# Side-chain swaps in a minibinder against a Syntrophaceae tail tube protein

A tyrosine flanked by a glutamate and an arginine marked the middle of the β-strand at which a 94-residue minibinder met its target, the tail tube protein from Syntrophaceae. All structures and binding outcomes described here were computed predictions, and none was measured experimentally.

Target sequence: MPTLFAANESVVLINGQAIEGVQAIEYRNVQQRENVFAVGNAERIGQIAGPMWVEGRIKVNSTAPSINAISGDTVFQVTAQLKHGATSMTLSFDDCYLTEKTFEMGVGSVGSSVYTFSATRIREEIASS

Starting binder sequence: SRERIIKRAVRIAAEAWDDLIAKKDAKAVLLIIVNFSDGETRGSFVDPNLISKEEFLRDFERLLREADDIDLKIDAIFPFSKDSAKVEEYELSN

Predicted structure:
Amino acid sequence: MPTLFAANESVVLINGQAIEGVQAIEYRNVQQRENVFAVGNAERIGQIAGPMWVEGRIKVNSTAPSINAISGDTVFQVTAQLKHGATSMTLSFDDCYLTEKTFEMGVGSVGSSVYTFSATRIREEIASS
Amino acid sequence: SRERIIKRAVRIAAEAWDDLIAKKDAKAVLLIIVNFSDGETRGSFVDPNLISKEEFLRDFERLLREADDIDLKIDAIFPFSKDSAKVEEYELSN
Repeated sequence: MPTLFAANESVVLINGQAIEGVQAIEYRNVQQRENVFAVGNAERIGQIAGPMWVEGRIKVNSTAPSINAISGDTVFQVTAQLKHGATSMTLSFDDCYLTEKTFEMGVGSVGSSVYTFSATRIREEIASS
Repeated sequence: SRERIIKRAVRIAAEAWDDLIAKKDAKAVLLIIVNFSDGETRGSFVDPNLISKEEFLRDFERLLREADDIDLKIDAIFPFSKDSAKVEEYELSN
């Protein structure tokens, strides 16, 4: 079920510590699938659902300090907390590992440090009062 | 076609951006989650104070195009209305 949420308050946390300058978080919740064929049959006879994981990217202003909690050999947690009025939403990326850190530069704009990570799952929680 | 669906999804994202900006809220952020017919989900969280509309739309389109499967279908996109925290559903099909 697609979800679209605009918020007038937000914070991005890494291991519970607020991070400034987050431009964007992009993610892909992926399920690997494998086709099944029978001997002597050219058409697929079925499909098996395989493992699931999340691939994500955090884009941060290039002027922001490096995020020390993100390293290639330690697990981390990413949480985005979004709020507007009495409605809140929390996105949580569990068991994240950094897979790549790169820079993106724009002509006439602030560049970005891009942290590419994998996660076991994403959790989405919406609350209203 | 896949191209037409991606262009429509990008247009919906652009309208959601414009609606968010029209609220004139300094801390406003936009979250878009797209579900594909094969069960894949792609999401984009953006802060319009820190990224331009043009950069967001380019990145969002790239996020959609990175889907490799040949059965790419975008079942719904939830643009925000001018009433914040509202969830809207769209159905898109090939």

In the starting model, the binder's second strand paired with the target backbone from Gln23 to Asn29, a stretch that included this tyrosine, Tyr27. The binder's second helix faced charged target side chains, while its first and third strands reached the target's N-terminal segment. Each trial altered the best design so far, called the parent.

## 1. Leu50Val

Binder Leu50, in the loop after the second strand, rested against target Gly21 and Gln23. Swapping it for valine was predicted to weaken binding, and the parent was kept. The variant could not be placed reliably on the target, perhaps because the shorter side chain no longer reached those residues.

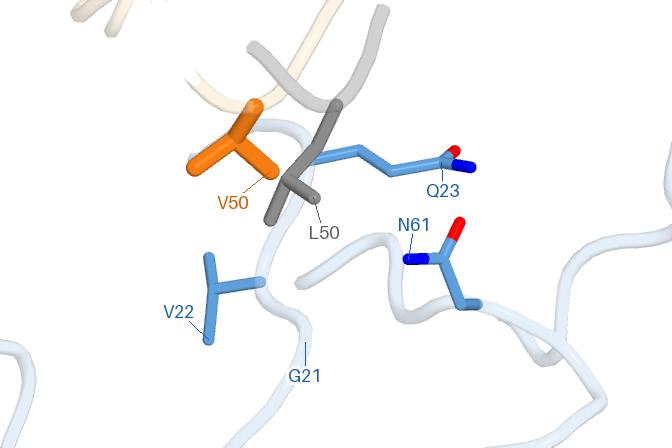
Leu50Val near target Gly21, Val22, Gln23 and Asn61, with the old side chain in gray, the new one in orange and target residues in blue. Dashes in these pictures mark polar contacts in a single prediction; the description keeps to bonds found in a majority of the models.

## 2. Phe45Glu and Arg62Pro

Binder Phe45, on the second strand, lay against target Val12, Ile25 and Leu82, while Arg62, on the second helix, formed a salt bridge with target Glu26. The computed effect of the swaps was unfavorable, and both were discarded. No dependable complex emerged. Either a charge in a hydrophobic patch or a proline in a helix could have been responsible.

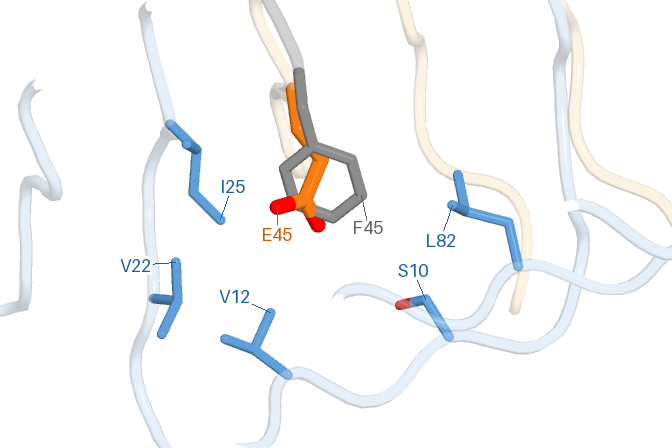
Phe45Glu, with the variant laid onto the parent's pose, near target Val12, Ile25 and Leu82.

## 3. Lys27Asp, Ile33Val and Gly43Ala

On the binder's first strand, Lys27 touched target Asn8 and Glu9, and Ile33 touched target Pro2. On the second, Gly43 paired with the backbone of target Tyr27. The binder bearing these swaps was predicted to stick worse than the parent and was dropped. Its placement was uncertain. An added methyl group may have crowded the strand pairing, although Gly43Ala was not tested alone.

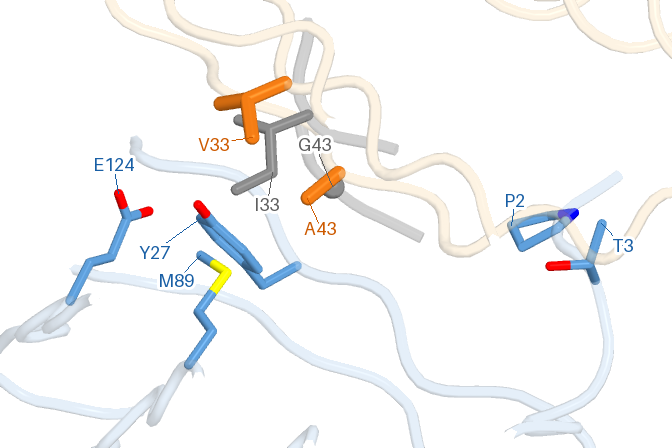
Gly43Ala and Ile33Val with target Pro2, Thr3, Tyr27, Met89 and Glu124.

## 4. Glu40Trp

Binder Glu40, early in the second strand, formed a salt bridge with target Arg28. Tryptophan there weakened predicted binding and was not retained. No trustworthy arrangement of the chains was found. The likely cost was the loss of a negative partner for that arginine, which also lay near the binder's positive Arg42.

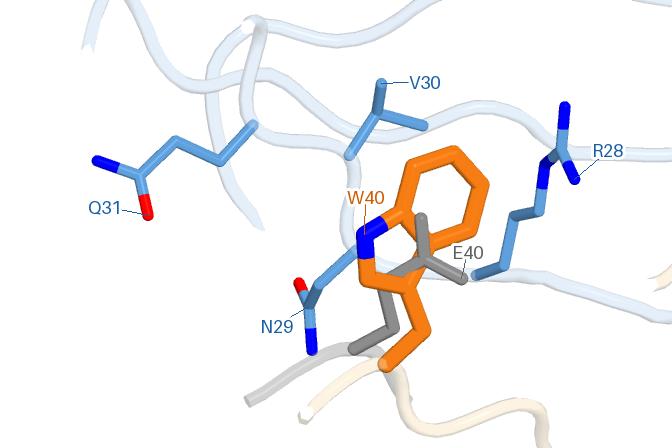
Glu40Trp beside target Arg28, Asn29, Val30 and Gln31.

## 5. Lys27Asp, Phe45Leu and Lys82Ser

Binder Lys27 lay against target Asn8 and Glu9, Phe45 covered the hydrophobic patch around target Ile25, and the loop residue Lys82 had no consistent partner. Together the swaps strengthened predicted binding, and the variant became the parent.

The binder shifted. Leu45 kept the backbone hydrogen bond to target Ile25 and packed against Ile25 and Leu82, Asp27 met target Ala7, and Ser82 grazed target His84. Binder Val46 and Phe80 gained contacts with target Ala24 and Met89, respectively, while Asn35 and Ala85 left the target's N-terminal segment and Arg62 lost its salt bridge. Leucine may have let the strands settle differently while keeping the patch hydrophobic, but its contribution was not isolated.

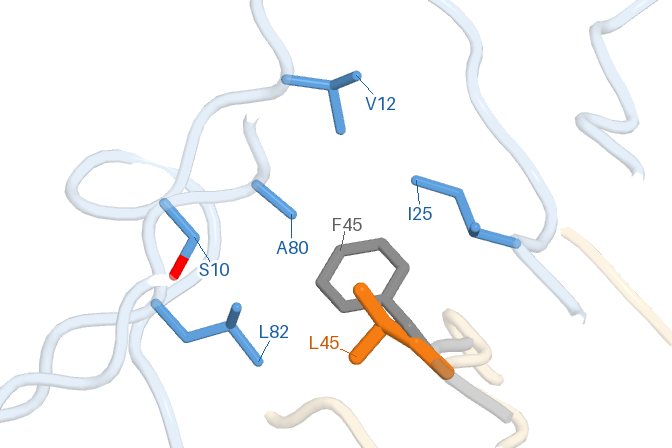
Phe45Leu among target Val12, Ile25, Ala80 and Leu82.

## 6. Ser81Leu

Binder Ser81, in the loop after the third strand, made no lasting contact with the target. Leucine there was unfavorable for modelled binding, so serine stayed. The variant had no well-defined position on the target. The contacts did not explain this, though a large hydrophobic side chain might have disturbed the loop.

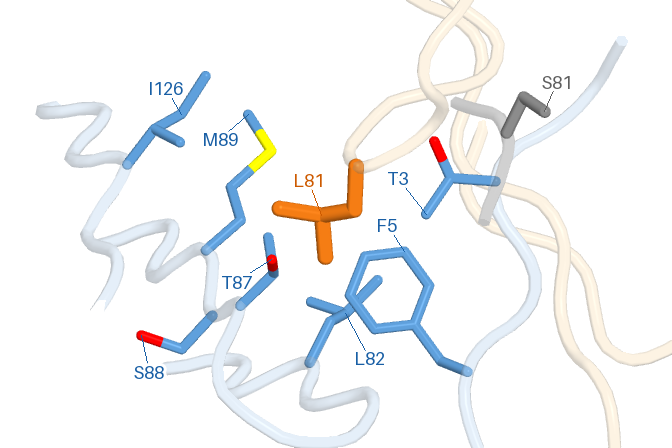
Ser81Leu, with the variant laid onto the parent's pose, near target Phe5, Leu82, Thr87 and Met89.

## 7. Ser44Ile

Binder Ser44, midway along the second strand, only brushed target Ile25 and Glu26. The binder bearing Ser44Ile was expected to stick better than the parent and replaced it. Ile44 packed against target Glu26, and binder Arg62 came near the like charge of target Lys59. Isoleucine favors β-structure, so it probably steadied the pairing strand while covering the aliphatic part of the glutamate.

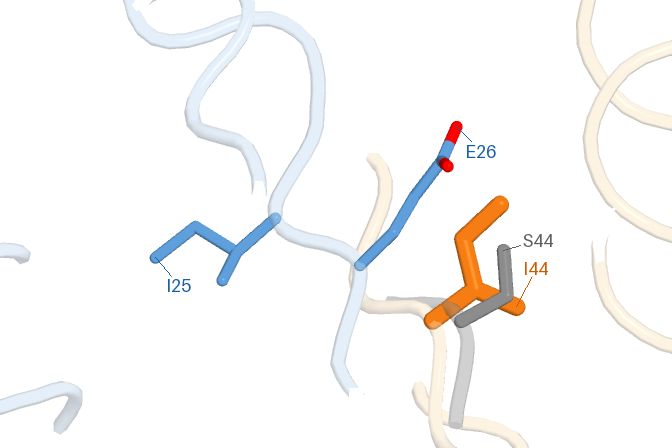
Ser44Ile opposite target Ile25 and Glu26.

## 8. Val29Leu and Ser81Thr

In this parent, Val29 on the first strand touched target Leu82, and Ser81 skimmed target His84. The swaps were predicted to strengthen binding, and both were carried forward. Leu29 reached target Ser10 as well as Leu82, whereas Thr81 had no regular contact. The longer reach of leucine was a plausible cause, but threonine could also have helped by shaping the loop.

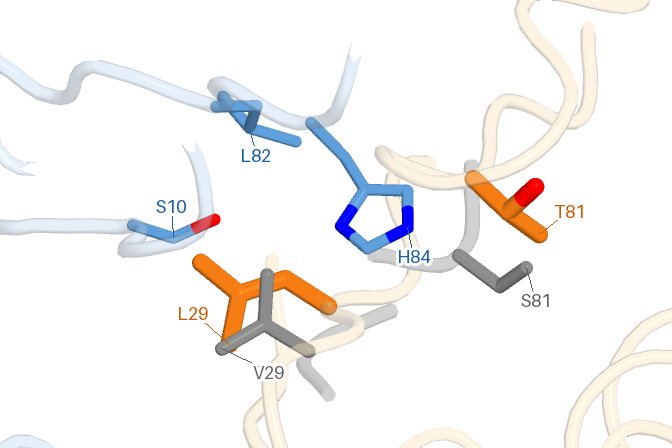
Val29Leu and Ser81Thr with target Ser10, Leu82 and His84.

## 9. Asp83Lys

Binder Asp83, in the same loop as Thr81, made marginal contact with target His84. Reversing its charge was computed to be unfavorable, and the parent stood. Lys83 touched the histidine just as lightly, so the contacts offered no explanation.

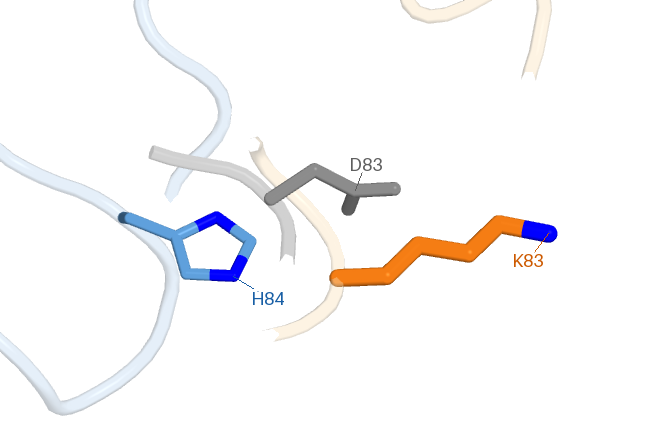
Asp83Lys near target His84, with the parent laid onto the new pose.

## 10. Asp27Asn and Arg62Gln

Binder Asp27 now rested on target Asn8. Arg62, on the second helix, again formed its salt bridge with target Glu26, close to the target's Arg57 and Lys59. With both charges removed, the binder was predicted to stick worse than the parent and was set aside. In a shifted pose, Asn27 hydrogen-bonded to the backbone of target Asn8, but Gln62 was disengaged. The lost salt bridge may have outweighed the new bond.

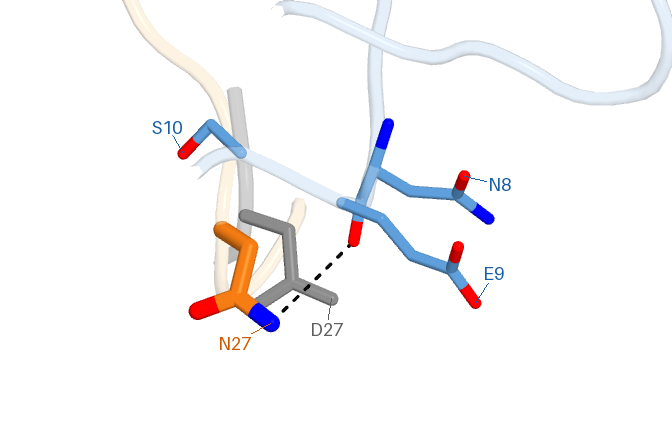
Asp27Asn beside target Asn8, Glu9 and Ser10.

## 11. Asp25Asn and Arg62Met

Binder Asp25, in the loop before the first strand, grazed target His84, while Arg62 paired with target Glu26. The swaps weakened computed binding, and neither was kept. Neither new residue held a contact, the binder moved, and its Leu29 parted from target Leu82. This again suggested a role for the arginine's charge, though a second swap again clouded the cause.

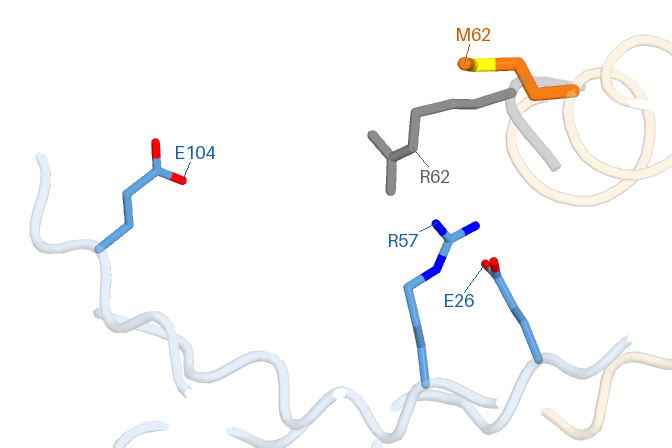
Arg62Met facing target Glu26, Arg57 and Glu104.

## 12. Asp59His and Asp83Glu

Binder Asp59, on the second helix, formed a salt bridge with target Lys59 despite lying near the acidic target Glu26. Binder Asp83 brushed target His84. The predicted effect was strongly unfavorable, and the swaps were rejected. His59 packed against and hydrogen-bonded to target Glu26 and Lys59, while Glu83 had no stable partner. Hydrogen bonds from a mostly neutral histidine may have been a poor substitute for the charge pair, although the loop swap could have contributed.

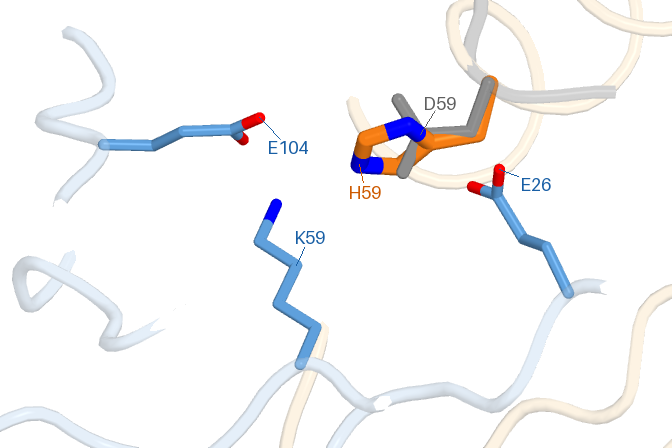
Asp59His with target Glu26, Lys59 and Glu104.

## 13. Leu29Glu, Glu40Tyr and Arg58Gln

Binder Leu29 lay against target Ser10 and Leu82, Glu40 paired with target Arg28, and Arg58 on the second helix just reached target Val107. The binder bearing all three swaps was expected to stick far worse than the parent and was abandoned. No credible complex was obtained. Placing a charge beside the target leucine and removing a salt bridge were both plausible causes.

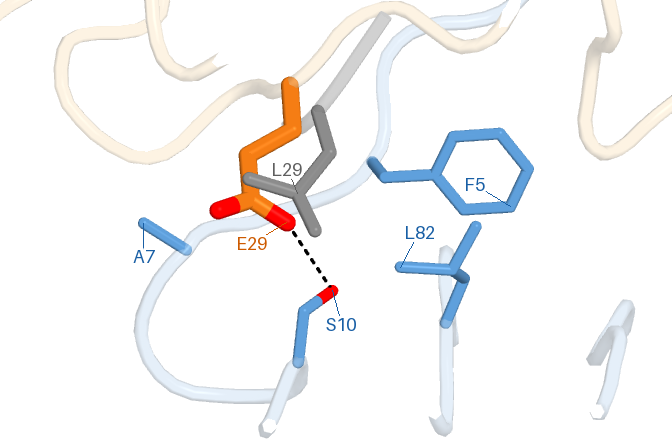
Leu29Glu near target Phe5, Ala7, Ser10 and Leu82.

## 14. Asn35Lys

Binder Asn35, at the end of the first strand, had no persistent contact in this parent. Asn35Lys left predicted binding essentially unchanged, and the parent was retained. The lysine also stayed clear of the target, which probably explained the tolerance, although a shift in pose brought binder Asp27 near the like charge of target Glu9.

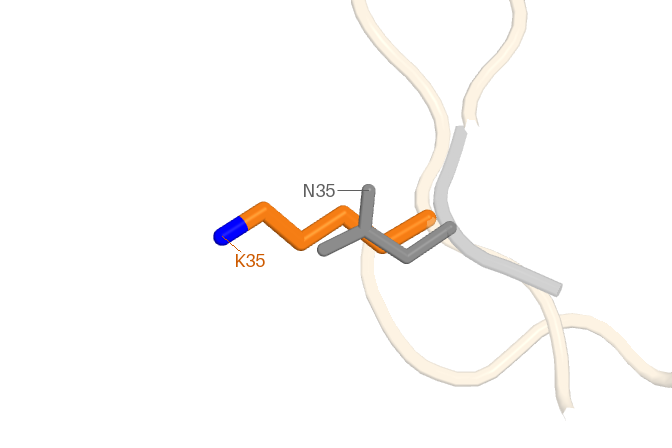
Asn35Lys, with no target residue close enough to be drawn.

## 15. Arg42Trp and Ala76Tyr

Binder Arg42, on the second strand, packed against target Arg28 despite their shared charge. Ala76, on the binder's third strand, did not engage the target. The swaps were highly unfavorable for computed binding and were discarded. The binder's position could not be established. Any relief of repulsion may have been outweighed by aromatic bulk, either at the interface or within the binder's fold.

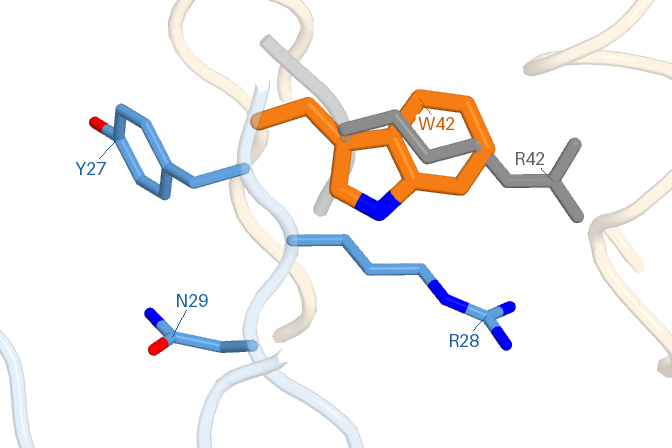
Arg42Trp beside target Tyr27, Arg28 and Asn29.

## 16. Phe36Pro and Ser84Gly

Binder Phe36 lay in the loop between the first two strands and Ser84 in the loop after the third, neither in sustained contact with the target. The binder bearing both swaps was predicted to stick better than the parent and succeeded it.

Pro36 stayed off the target, while Gly84 lightly touched target His84 and Gly85. As the pose shifted, binder Asp27 hydrogen-bonded to target Ser10, Phe78 met target Met89, and Phe80 met target His84. Binder Leu29 lost its packing on target Ser10 and Leu82, and Leu31 left target Met89. Proline restricts a backbone and glycine frees it, so either might have reseated the binder by reshaping a loop.

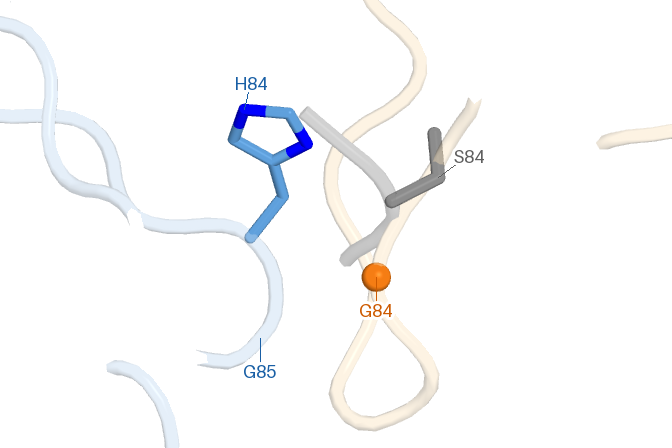
Ser84Gly next to target His84 and Gly85.

## 17. Thr41Asn

Binder Thr41, on the second strand, shared a backbone hydrogen bond with target Asn29. Thr41Asn weakened modelled binding and was not adopted. That bond persisted, binder Leu31 regained target Met89, and Glu40 bonded to the backbone of target Gln31. However, binder Asp27 lost its hydrogen bond to target Ser10, and Phe78 left target Met89. Asparagine's weaker preference for β-structure may have loosened the strand.

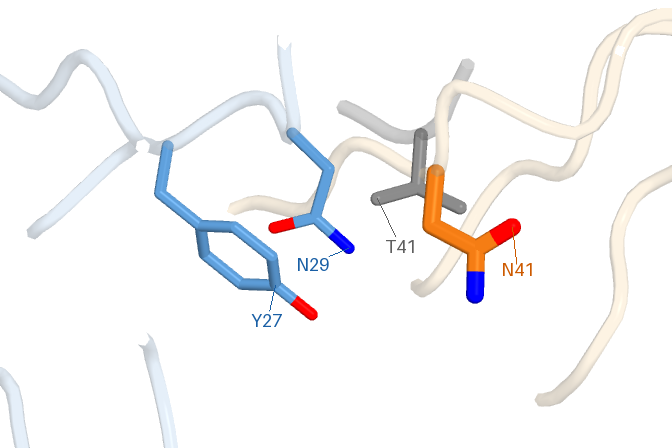
Thr41Asn opposite target Tyr27 and Asn29.

## 18. Gly43His, Glu55His and Ser82Leu

Binder Gly43 paired with the backbone of target Tyr27, Glu55 on the second helix skimmed target Lys59 and Val107, and the loop residue Ser82 brushed target Gly85. The predicted effect was markedly unfavorable, and the parent remained. The variant found no convincing seat on the target. As with alanine earlier, a side chain at position 43 may have obstructed strand pairing, though the other swaps could not be excluded.

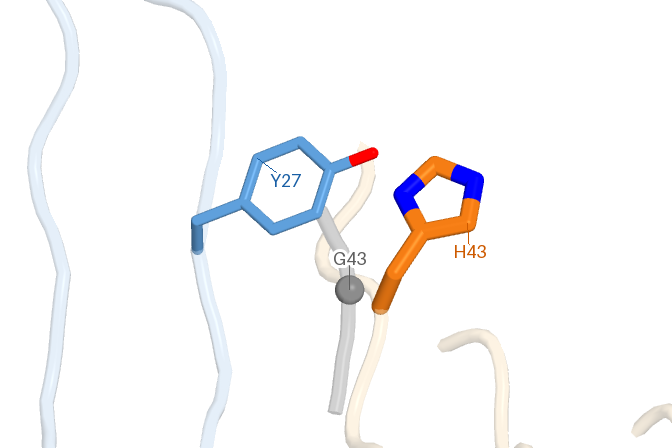
Gly43His beside target Tyr27.

## The resulting design and the target's preferences

The best design came from trial 16 and was predicted to bind far better than the starting binder. It carried Lys27Asp, Val29Leu, Phe36Pro, Ser44Ile, Phe45Leu, Ser81Thr, Lys82Ser and Ser84Gly, and its interface was modelled with confidence.

Final binder sequence: SRERIIKRAVRIAAEAWDDLIAKKDADALLLIIVNPSDGETRGILVDPNLISKEEFLRDFERLLREADDIDLKIDAIFPFTSDGAKVEEYELSN

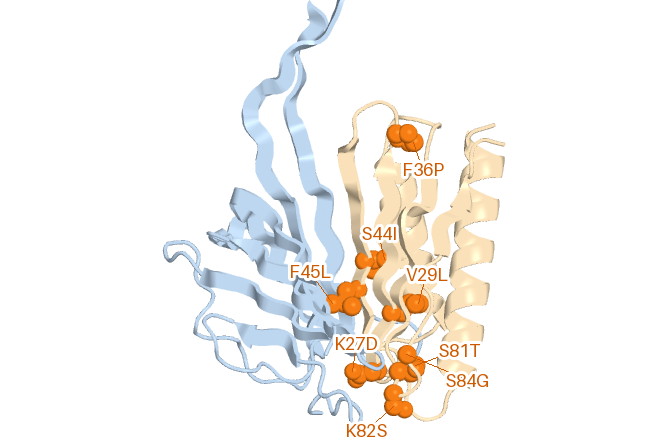
The whole final complex, with the target in pale blue, the binder in pale orange and side chains that differ from the start as orange spheres.

The predictions favored a binder that extended the target's β-sheet, with binder residues 41, 43, 45 and 47 paired to the backbone of target Asn29, Tyr27, Ile25 and Gln23. Single swaps supported β-branched side chains at binder positions 41 and 44, glutamate at 40 opposite target Arg28, and leucine over valine at 50.

Combined swaps suggested, less firmly, glycine at binder position 43, leucine at 45 against target Ile25 and Leu82, and complementary charges on the helix: aspartate at 59 for target Lys59 and arginine at 62 for target Glu26. On the other flank, the favored model set binder Leu30, Phe78 and Phe80, none of them varied, against the hydrophobic surface around target Met89, and bonded binder Asp27 to target Ser10. Proline at 36 and glycine at 84 were favored as a pair.

The predictions disfavored leucine at binder position 81 and lysine at 83. They also went against variants that put glutamate at 29 or 45, introduced aromatic bulk at 40, 42 or 43, or replaced the salt-bridging residues with neutral ones, even when new hydrogen bonds formed.